# Editing a minibinder against dual specificity protein phosphatase 23

The target is dual specificity protein phosphatase 23 from Teleostei.

Target sequence: MASSAPHNFSWVESGKLAGLALPKMTCEYQYLLDNGIKHLVCLCERKPPYYDSCPELQLHHIKIVDFTPPSPSQIDRFLSIVEEANSKGEGVGVHCMHGHGRTGTMLACYLVKTKKISGIDAINEIRRLRRGSIETHEQEKAVVQFYQRTK

Starting binder sequence: QEYTESEEEIALPYLQYFIYENKDKIEPDERDKYFERFVKRTERFFGDKPVSEKLRKKLKEFFEAALQ

Predicted complex (target, then binder):
């Protein structure tokens, strides 16, 4: 009943994939469930507080050193989690600390795969949808490299 | 996006988590660098709005105290 959205929460594709900032309270996990999100991908180096208080929400920990890009295998794992969840009608949330850098990078890769657009176009689109997305040049480079190896 | 909490109430928990994530990696001569990274993220999170000097001072004191 008393649920509240995590900070910086928004859908990139409604019912399928959302970005968010680090959840800090149990009611934020309930908000995710109430909105059809059954999977939370944590990109932080450590798991978020109280994640285990909400057992219906499955946590997937893909830890990425702060301010660095995901590896190719981390991108592939993230996209597989999204695809598997969505095939069951379940939504996925992905977060880092503020939902900008590491989160934006993974969201851009999702757009490359699902919309068949270039890495640059995906970066531009995710920044339009979620202001401040993708913090470093190396993160931008990871999106472009993902496009190059999957086109 | 409008928050009911004050900027301090929002920023301090993120700073605690930032320290929790980075404490083992922060060498004494890198403390200012890591703090400024956090401040830049905080500004970005609040819509590219500068952190007030009052808030910056509170965050810095907490950061330094937590790192000894």
């Amino acid at each position: 009943m008393a649920s509240s959205a995590p900070h910086n929460f928004s859908w990139v594709e409604s019912g399928k994939l959302a970005g968010l900032a680090l959840p800090k309270m149990t009611c934020e996990y309930q908000y995710l469930l109430d909105n059809g999100i059954k999977h939370l991908v944590c990109l932080c180096e450590r798991k978020p507080p109280y994640y285990d208080s909400c057992p219906e929400l499955q946590l997937h920990h893909i830890k990425i050193v702060d301010f660095t890009p995901p590896s190719p295998s981390q991108i592939d794992r993230f996209l597989s989690i999204v695809e598997e969840a969505n095939s069951k009608g379940e939504g996925v949330g992905v977060h880092c600390m503020h939902g900008h850098g590491r989160t934006g990078t993974m969201l851009a890769c999702y757009l490359v795969k699902t919309k068949k657009i270039s890495g640059i176009d995906a970066i531009n689109e995710i920044r339009r949808l979620r202001r401040g997305s993708i913090e470093t040049h190396e993160q931008e480079k990871a999106v472009v490299q993902f496009y190059q190896r999957t086109k | 996006q409008e928050y009911t909490e004050s900027e301090e109430e929002i920023a301090l928990p993120y700073l605690q988590y930032f320290i929790y994530e980075n404490k083992d990696k922060i060498e004494p001569d890198e403390r200012d660098k890591y703090f400024e990274r956090f401040v830049k993220r905080t500004e970005r999170f609040f819509g590219d709005k500068p952190v007030s000097e009052k808030l910056r001072k509170k965050l810095k004191e907490f950061f330094e105290a937590a790192l000894q």

Nothing here is measured by experiment: all structures and binding effects are computational predictions.

## Ile10Thr and Tyr14Met

What do threonine in place of Ile10 and methionine in place of Tyr14, both in the binder's first helix, do to binding? They are predicted to impair it severely, so the starting design stays.

Ile10 rests against the target's His7. Tyr14 hydrogen-bonds to target His7 and Lys24 and lies against Ala21, Leu22, Met97 and His98. Methionine lacks its ring and hydroxyl, a plausible cost, but the variant has no reliable pose and neither edit is isolated.

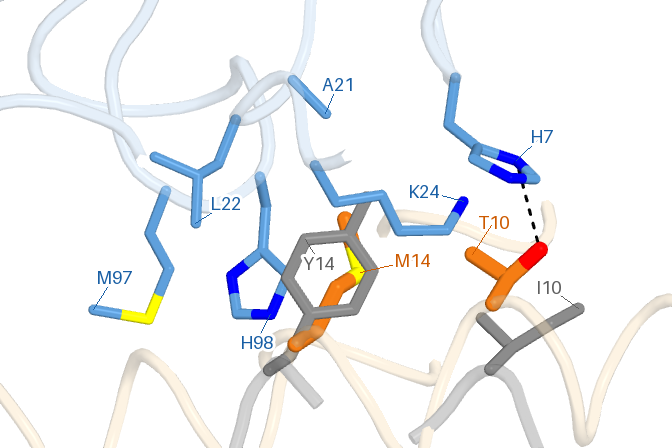
Ile10Thr and Tyr14Met near target His7, Lys24 and His98, with old side chains gray, new ones orange and target residues blue. Here and below, any dashes link polar atoms that lie close in one sampled model; a bond that most other predictions lack is treated as absent in the text.

## Asp24Tyr

Should we expect tyrosine in place of the binder's Asp24 to leave binding intact, or change it? The prediction is a change for the worse, and the edit is dropped.

Asp24, in the first helix, forms a salt bridge with target Arg46. Neutral tyrosine cannot, which may explain the loss, though its placement is uncertain.

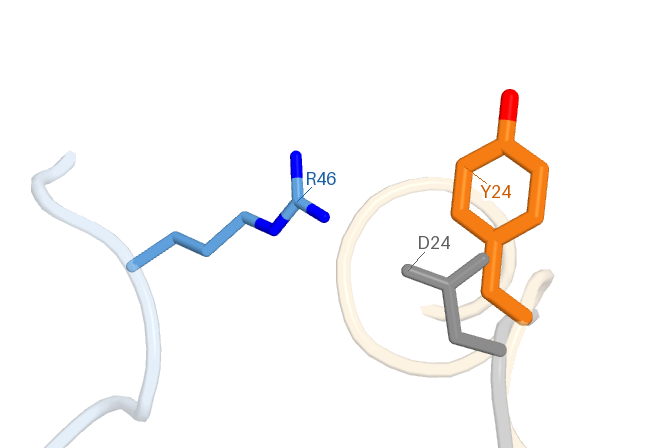
Asp24Tyr beside target Arg46.

## Phe18Ile

How does isoleucine in place of Phe18 affect the favourability of binding? Computed favourability falls steeply, so Phe18 stays.

This first-helix ring sits against target Met97. No trustworthy pose emerges with isoleucine. Since both residues are hydrophobic, reach or shape probably matters here.

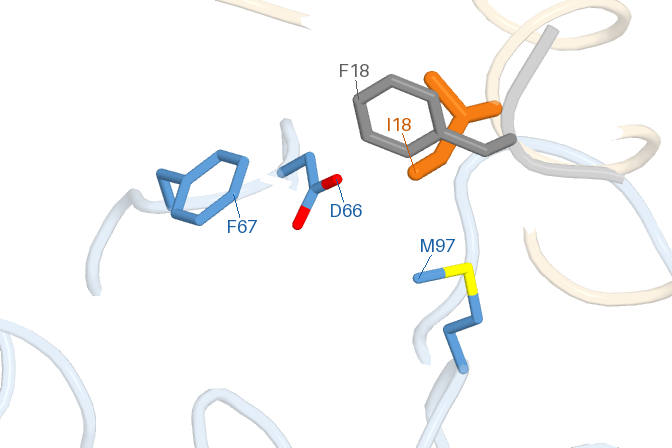
Phe18Ile laid onto the earlier design's pose, near target Asp66, Phe67 and Met97.

## Tyr14Thr

Would threonine in place of Tyr14 destabilise the complex? Yes, severely in the prediction, and the starting design still stands.

The model cannot place this variant reliably. Threonine keeps a hydroxyl, but is probably too short to reach target His7 and Lys24 or cover Leu22, Met97 and His98 as tyrosine does.

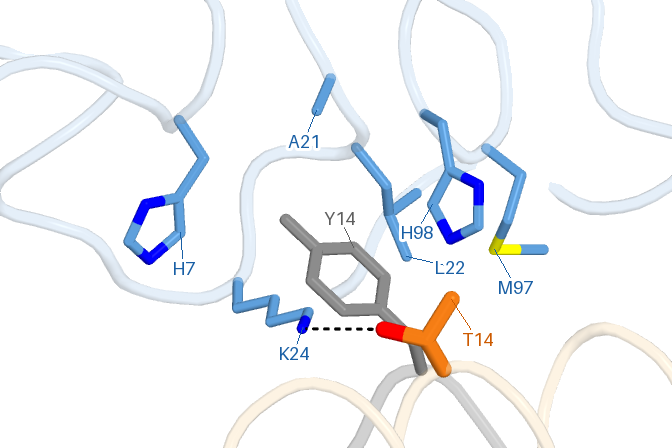
Tyr14Thr among target His7, Leu22, Lys24, Met97 and His98.

## Pro13Phe and Lys25Arg

If the binder acquires phenylalanine in place of Pro13 and arginine in place of Lys25, which way does binding move? Upward, the prediction says, making this the best design so far.

Both lie in the first helix. Pro13 touches target Lys24, while phenylalanine also reaches Leu22. Arg25 keeps lysine's salt bridge to target Glu45 and adds contact with Val65. The binder's Tyr14 trades its hydrogen bond to target His7 for one to the Leu22 backbone, and its Asn22 gains one to target Asp66. Either edit could be responsible.

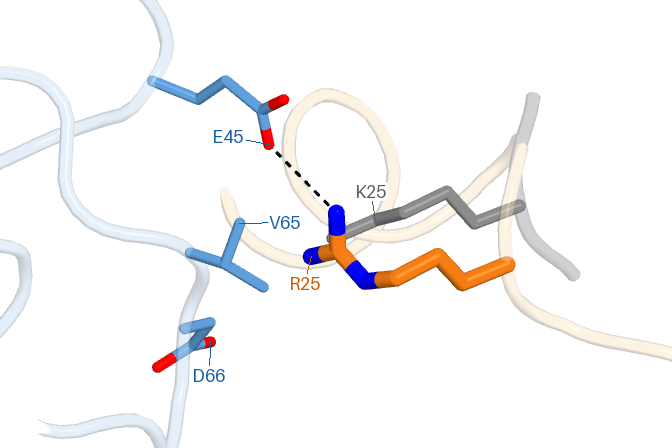
Lys25Arg near target Glu45, Val65 and Asp66.

## Tyr17Phe

What does phenylalanine in place of Tyr17 do to the interaction? It tightens the modelled interaction and is carried forward.

In the preceding design, this first-helix tyrosine touches target Leu22 and hydrogen-bonds to the Lys47 backbone. Phenylalanine gives up that bond but nestles against Leu22, Cys44, Arg46 and Met97. Removing the hydroxyl seems to let the ring settle into a largely nonpolar patch.

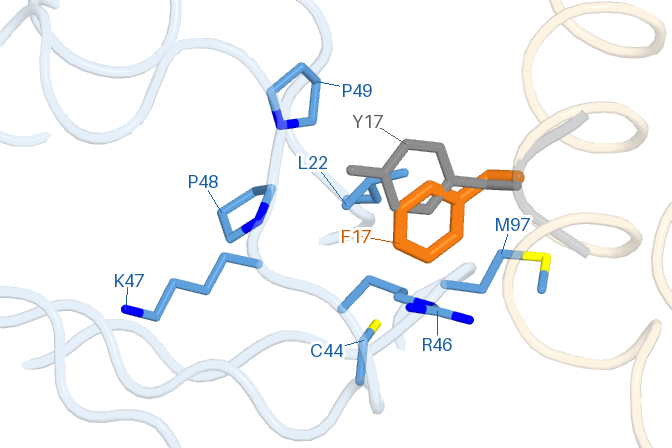
Tyr17Phe among target Leu22, Cys44, Arg46, Lys47 and Met97.

## Phe17Pro, Glu21Gln and Asp48Lys

What happens to binding with proline in place of Phe17, glutamine in place of Glu21 and lysine in place of Asp48? Predicted binding is greatly impaired, and all three are discarded.

With no dependable pose, each is suspect. Proline removes the ring and tends to disrupt helices. Glutamine lacks the charge that pairs neighbouring Glu21 with target Arg102. Lysine reverses the charge of a binder loop residue paired with target Arg131.

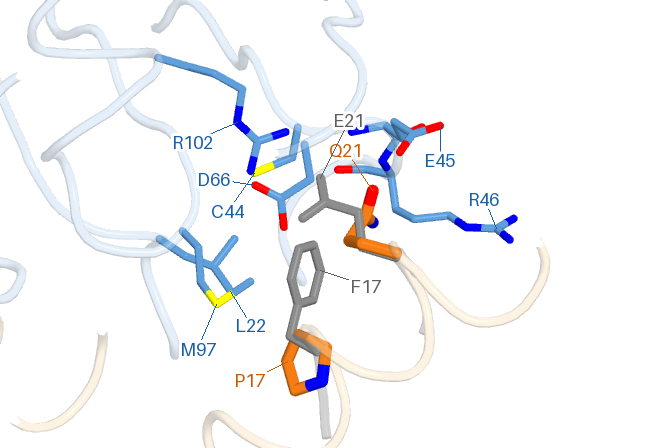
Phe17Pro and Glu21Gln laid onto the earlier design's pose, near target Leu22, Met97 and Arg102.

## Phe13Tyr and Tyr14Trp

Do tyrosine in place of Phe13 and tryptophan in place of Tyr14 leave binding intact, or change it? They make it far worse in the model, and neither is kept.

Tyr13 adds contact with target Pro49 and a hydrogen bond to the Pro23 backbone. Trp14 still touches target Met97 and His98, but loses both the packing and the backbone bond to Leu22. The binder's Asn22 also lets go of target Asp66. Position 14 may need tyrosine's particular geometry, though this pair cannot prove it.

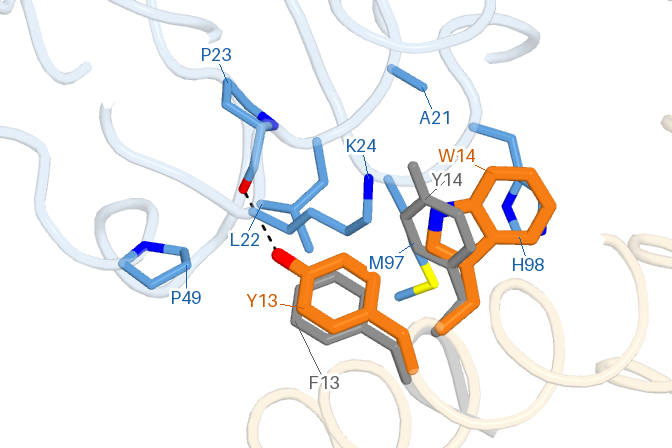
Phe13Tyr and Tyr14Trp near target Leu22, Pro23, Pro49 and His98.

## Tyr20Glu

Does glutamate in place of Tyr20 make binding more or less favourable? Computed favourability is essentially unaffected, so the edit is not adopted.

This first-helix tyrosine leans on target Arg46. Glutamate keeps that contact and adds a salt bridge. The cost of stripping water from the charges may offset their attraction.

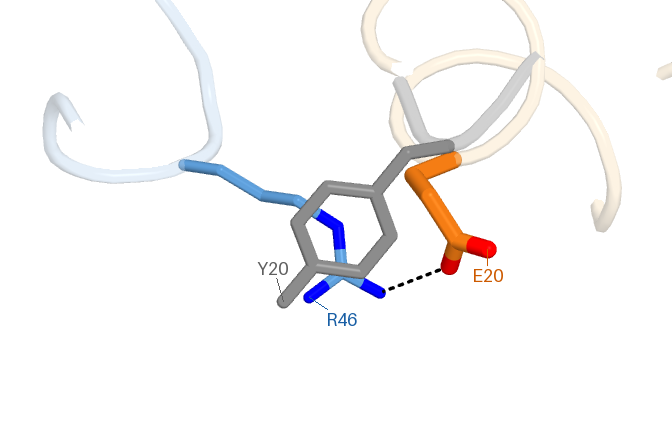
Tyr20Glu beside target Arg46.

## Tyr20Glu, Tyr34Trp and Lys57Gln

Would glutamate in place of Tyr20, tryptophan in place of Tyr34 and glutamine in place of Lys57 destabilise the complex? No, it is predicted to be stabilised, and this becomes the best design so far.

Glu20 again pairs with target Arg46. In the second helix, Trp34 reaches target Phe67, where tyrosine makes no lasting contact. Position 57, in the third helix, stays off the interface. The binder's Arg25 exchanges its salt bridge for a hydrogen bond to the target's Asp66 backbone, and its Asp48 loses target Arg131. Since Glu20 alone changes little, the new aromatic contact is a plausible contributor, but it is not isolated.

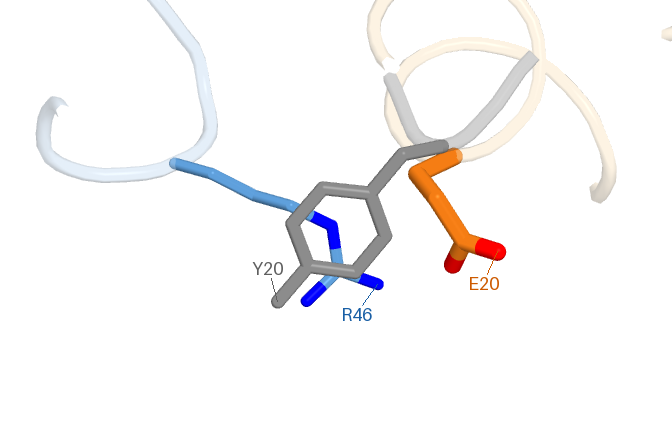
Tyr20Glu next to target Arg46.

## Phe17Val, Glu20Arg and Arg37His

Where does binding go with valine in place of Phe17, arginine in place of Glu20 and histidine in place of Arg37? Sharply downward, by prediction, so none is retained.

The pose is unresolved, leaving only inferences. Valine offers less surface to target Leu22 and Met97, arginine sets a like charge beside target Arg46, and histidine shortens a second-helix side chain that lies on target Phe67.

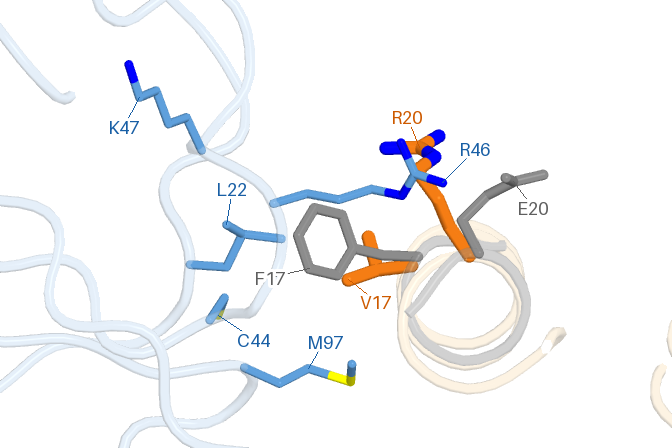
Phe17Val and Glu20Arg laid onto the earlier design's pose, near target Leu22, Arg46 and Met97.

## Lys40Arg

What does arginine in place of Lys40 do to the interaction? Nothing notable is predicted, and Lys40 stays.

Neither side chain at this second-helix position steadily touches the target, and the charge is conserved. The binder's Asp48 regains target Arg131 without evident benefit.

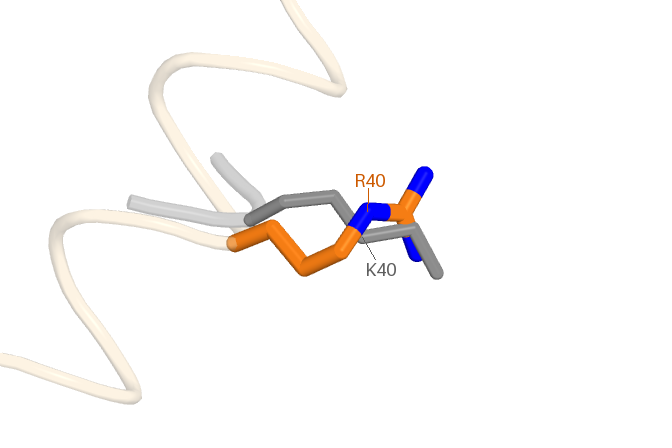
Lys40Arg, with no target residue close enough to draw.

## Phe45Tyr

How does tyrosine in place of Phe45 alter binding? It impairs computed binding and is set aside.

At the end of the second helix, Phe45 contacts target His7, Ala21, His98 and His100. Tyrosine gains a hydrogen bond to His7 but loses Ala21 and His100. The hydroxyl may be an awkward addition to this site.

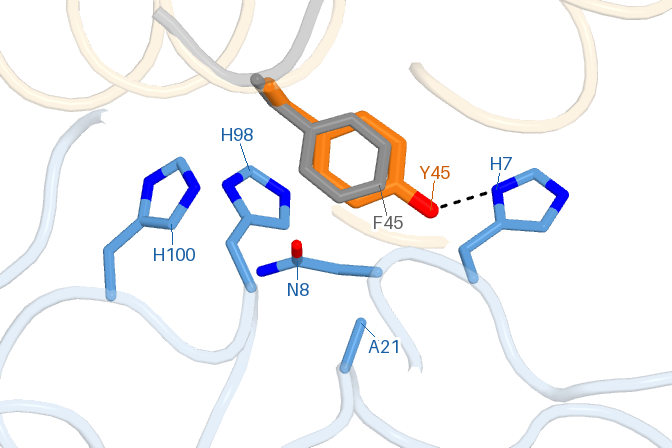
Phe45Tyr among target His7, Ala21, His98 and His100.

## Ala66Leu

Should we expect leucine in place of the binder's Ala66 to change binding? No, the model leaves it about the same, and the edit is not kept.

Neither residue at this third-helix position holds a target contact, so the extra bulk presumably has nothing to grip.

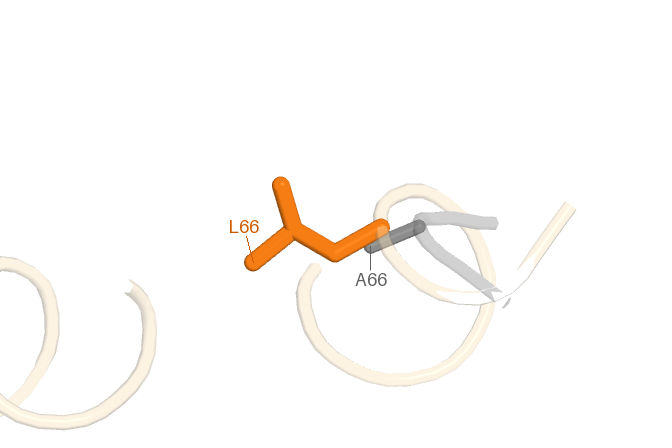
Ala66Leu, with no target residue near enough to show.

## Phe45Ser

What becomes of the favourability of binding with serine in place of Phe45? It goes down in the calculation, so Phe45 remains.

Serine only grazes target His98 and His100, and the binder's Arg44 loses its hydrogen bond to the target's Gly132 backbone. A small polar residue probably leaves the site underfilled.

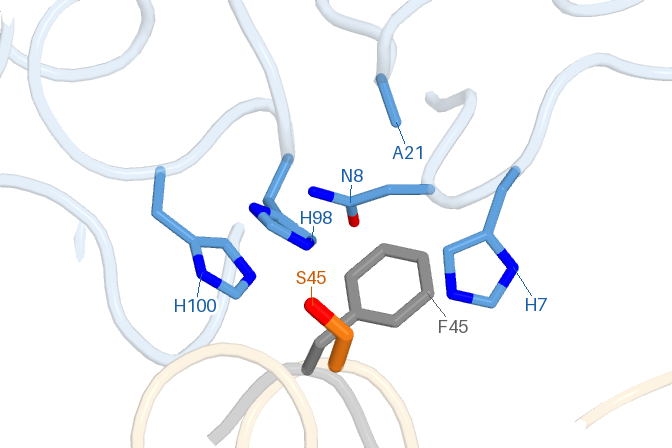
Phe45Ser near target His7, His98 and His100.

## Phe13Trp and Phe17Leu

Would tryptophan in place of Phe13 and leucine in place of Phe17 destabilise the complex? Yes, the predicted loss is large, and both are dropped.

Trp13 adds contact with target Pro49, but Leu17 keeps only target Leu22, losing Cys44, Arg46 and Met97. The binder's Tyr14 and Glu21 also shed packing. The missing ring at 17 is a likely cause, though tryptophan's bulk could contribute.

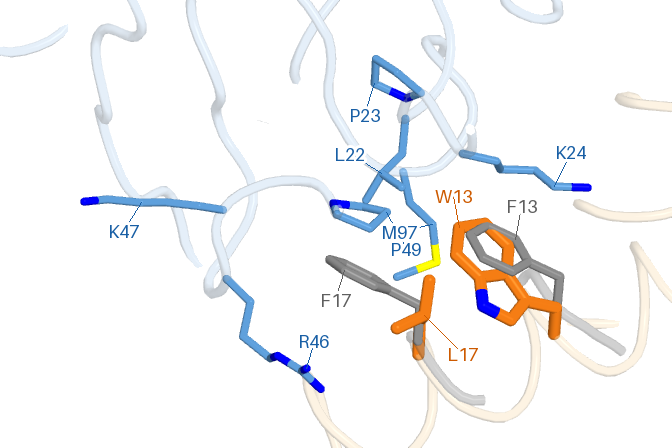
Phe13Trp and Phe17Leu near target Leu22, Arg46, Pro49 and Met97.

## Ile10Thr and Phe45Leu

Given threonine in place of Ile10 and leucine in place of Phe45, which way would binding move? Upward in the model, and both edits are carried forward.

Thr10 keeps contact with target His7 and adds Lys24. Leu45 retains target His7 and His98 while giving up Ala21 and His100. The binder's Phe38 now meets target His98, and its Phe46 meets His7. Leucine, nonpolar unlike serine and more compact than tyrosine, may let these neighbours close in, but the credit cannot be divided. Threonine's presence here also points toward Met14 as the trouble in the first variant.

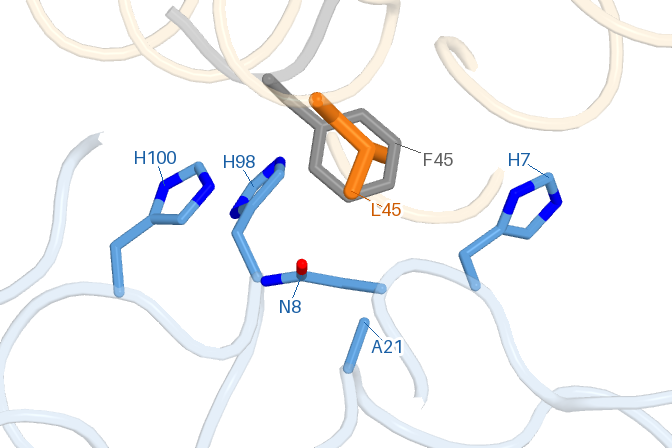
Phe45Leu among target His7, Ala21, His98 and His100.

## What this target wants

This last variant is the best overall, predicted to bind far better than the start, with a confidently modelled interface.

Final binder sequence: QEYTESEEETALFYLQFFIEENKDRIEPDERDKWFERFVKRTERLFGDKPVSEKLRQKLKEFFEAALQ

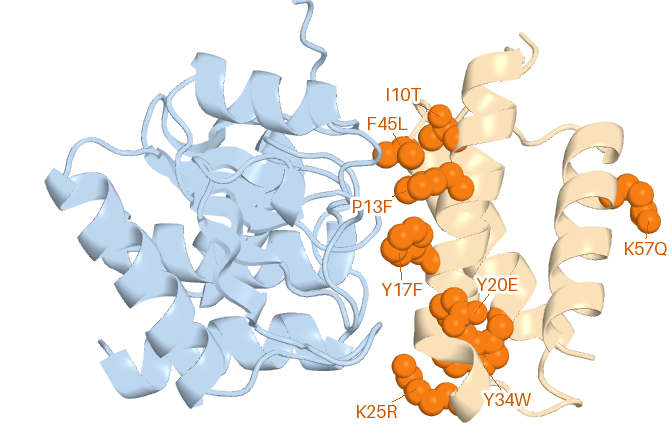
The final complex, with the target pale blue, the binder pale orange and side chains that differ from the start as orange spheres.

The predictions favor an aromatic face on the binder's first helix: Phe13, Tyr14, Phe17 and Phe18, spread over target Leu22, Lys24, Met97 and His98. Single edits support tyrosine at 14 and phenylalanine at 17 and 18. On the second helix, they favor a nonpolar side chain of moderate to large size at 45, against target His7 and His98, and the best design sets Trp34 and Arg37 on target Phe67.

Complementary charges accompany this packing. The binder's Glu20 pairs with target Arg46, Glu21 with Arg102, Arg41 with Asp66 and Glu135, and Arg44 with Glu135. The binder's Asp24 also appears worth keeping.

The predictions argue against shrinking the first helix's rings, putting tyrosine or serine at 45, or enlarging 13 and 14 together. The edits tried alone away from the interface change little, and a new hydrogen bond or salt bridge does not by itself ensure better predicted binding.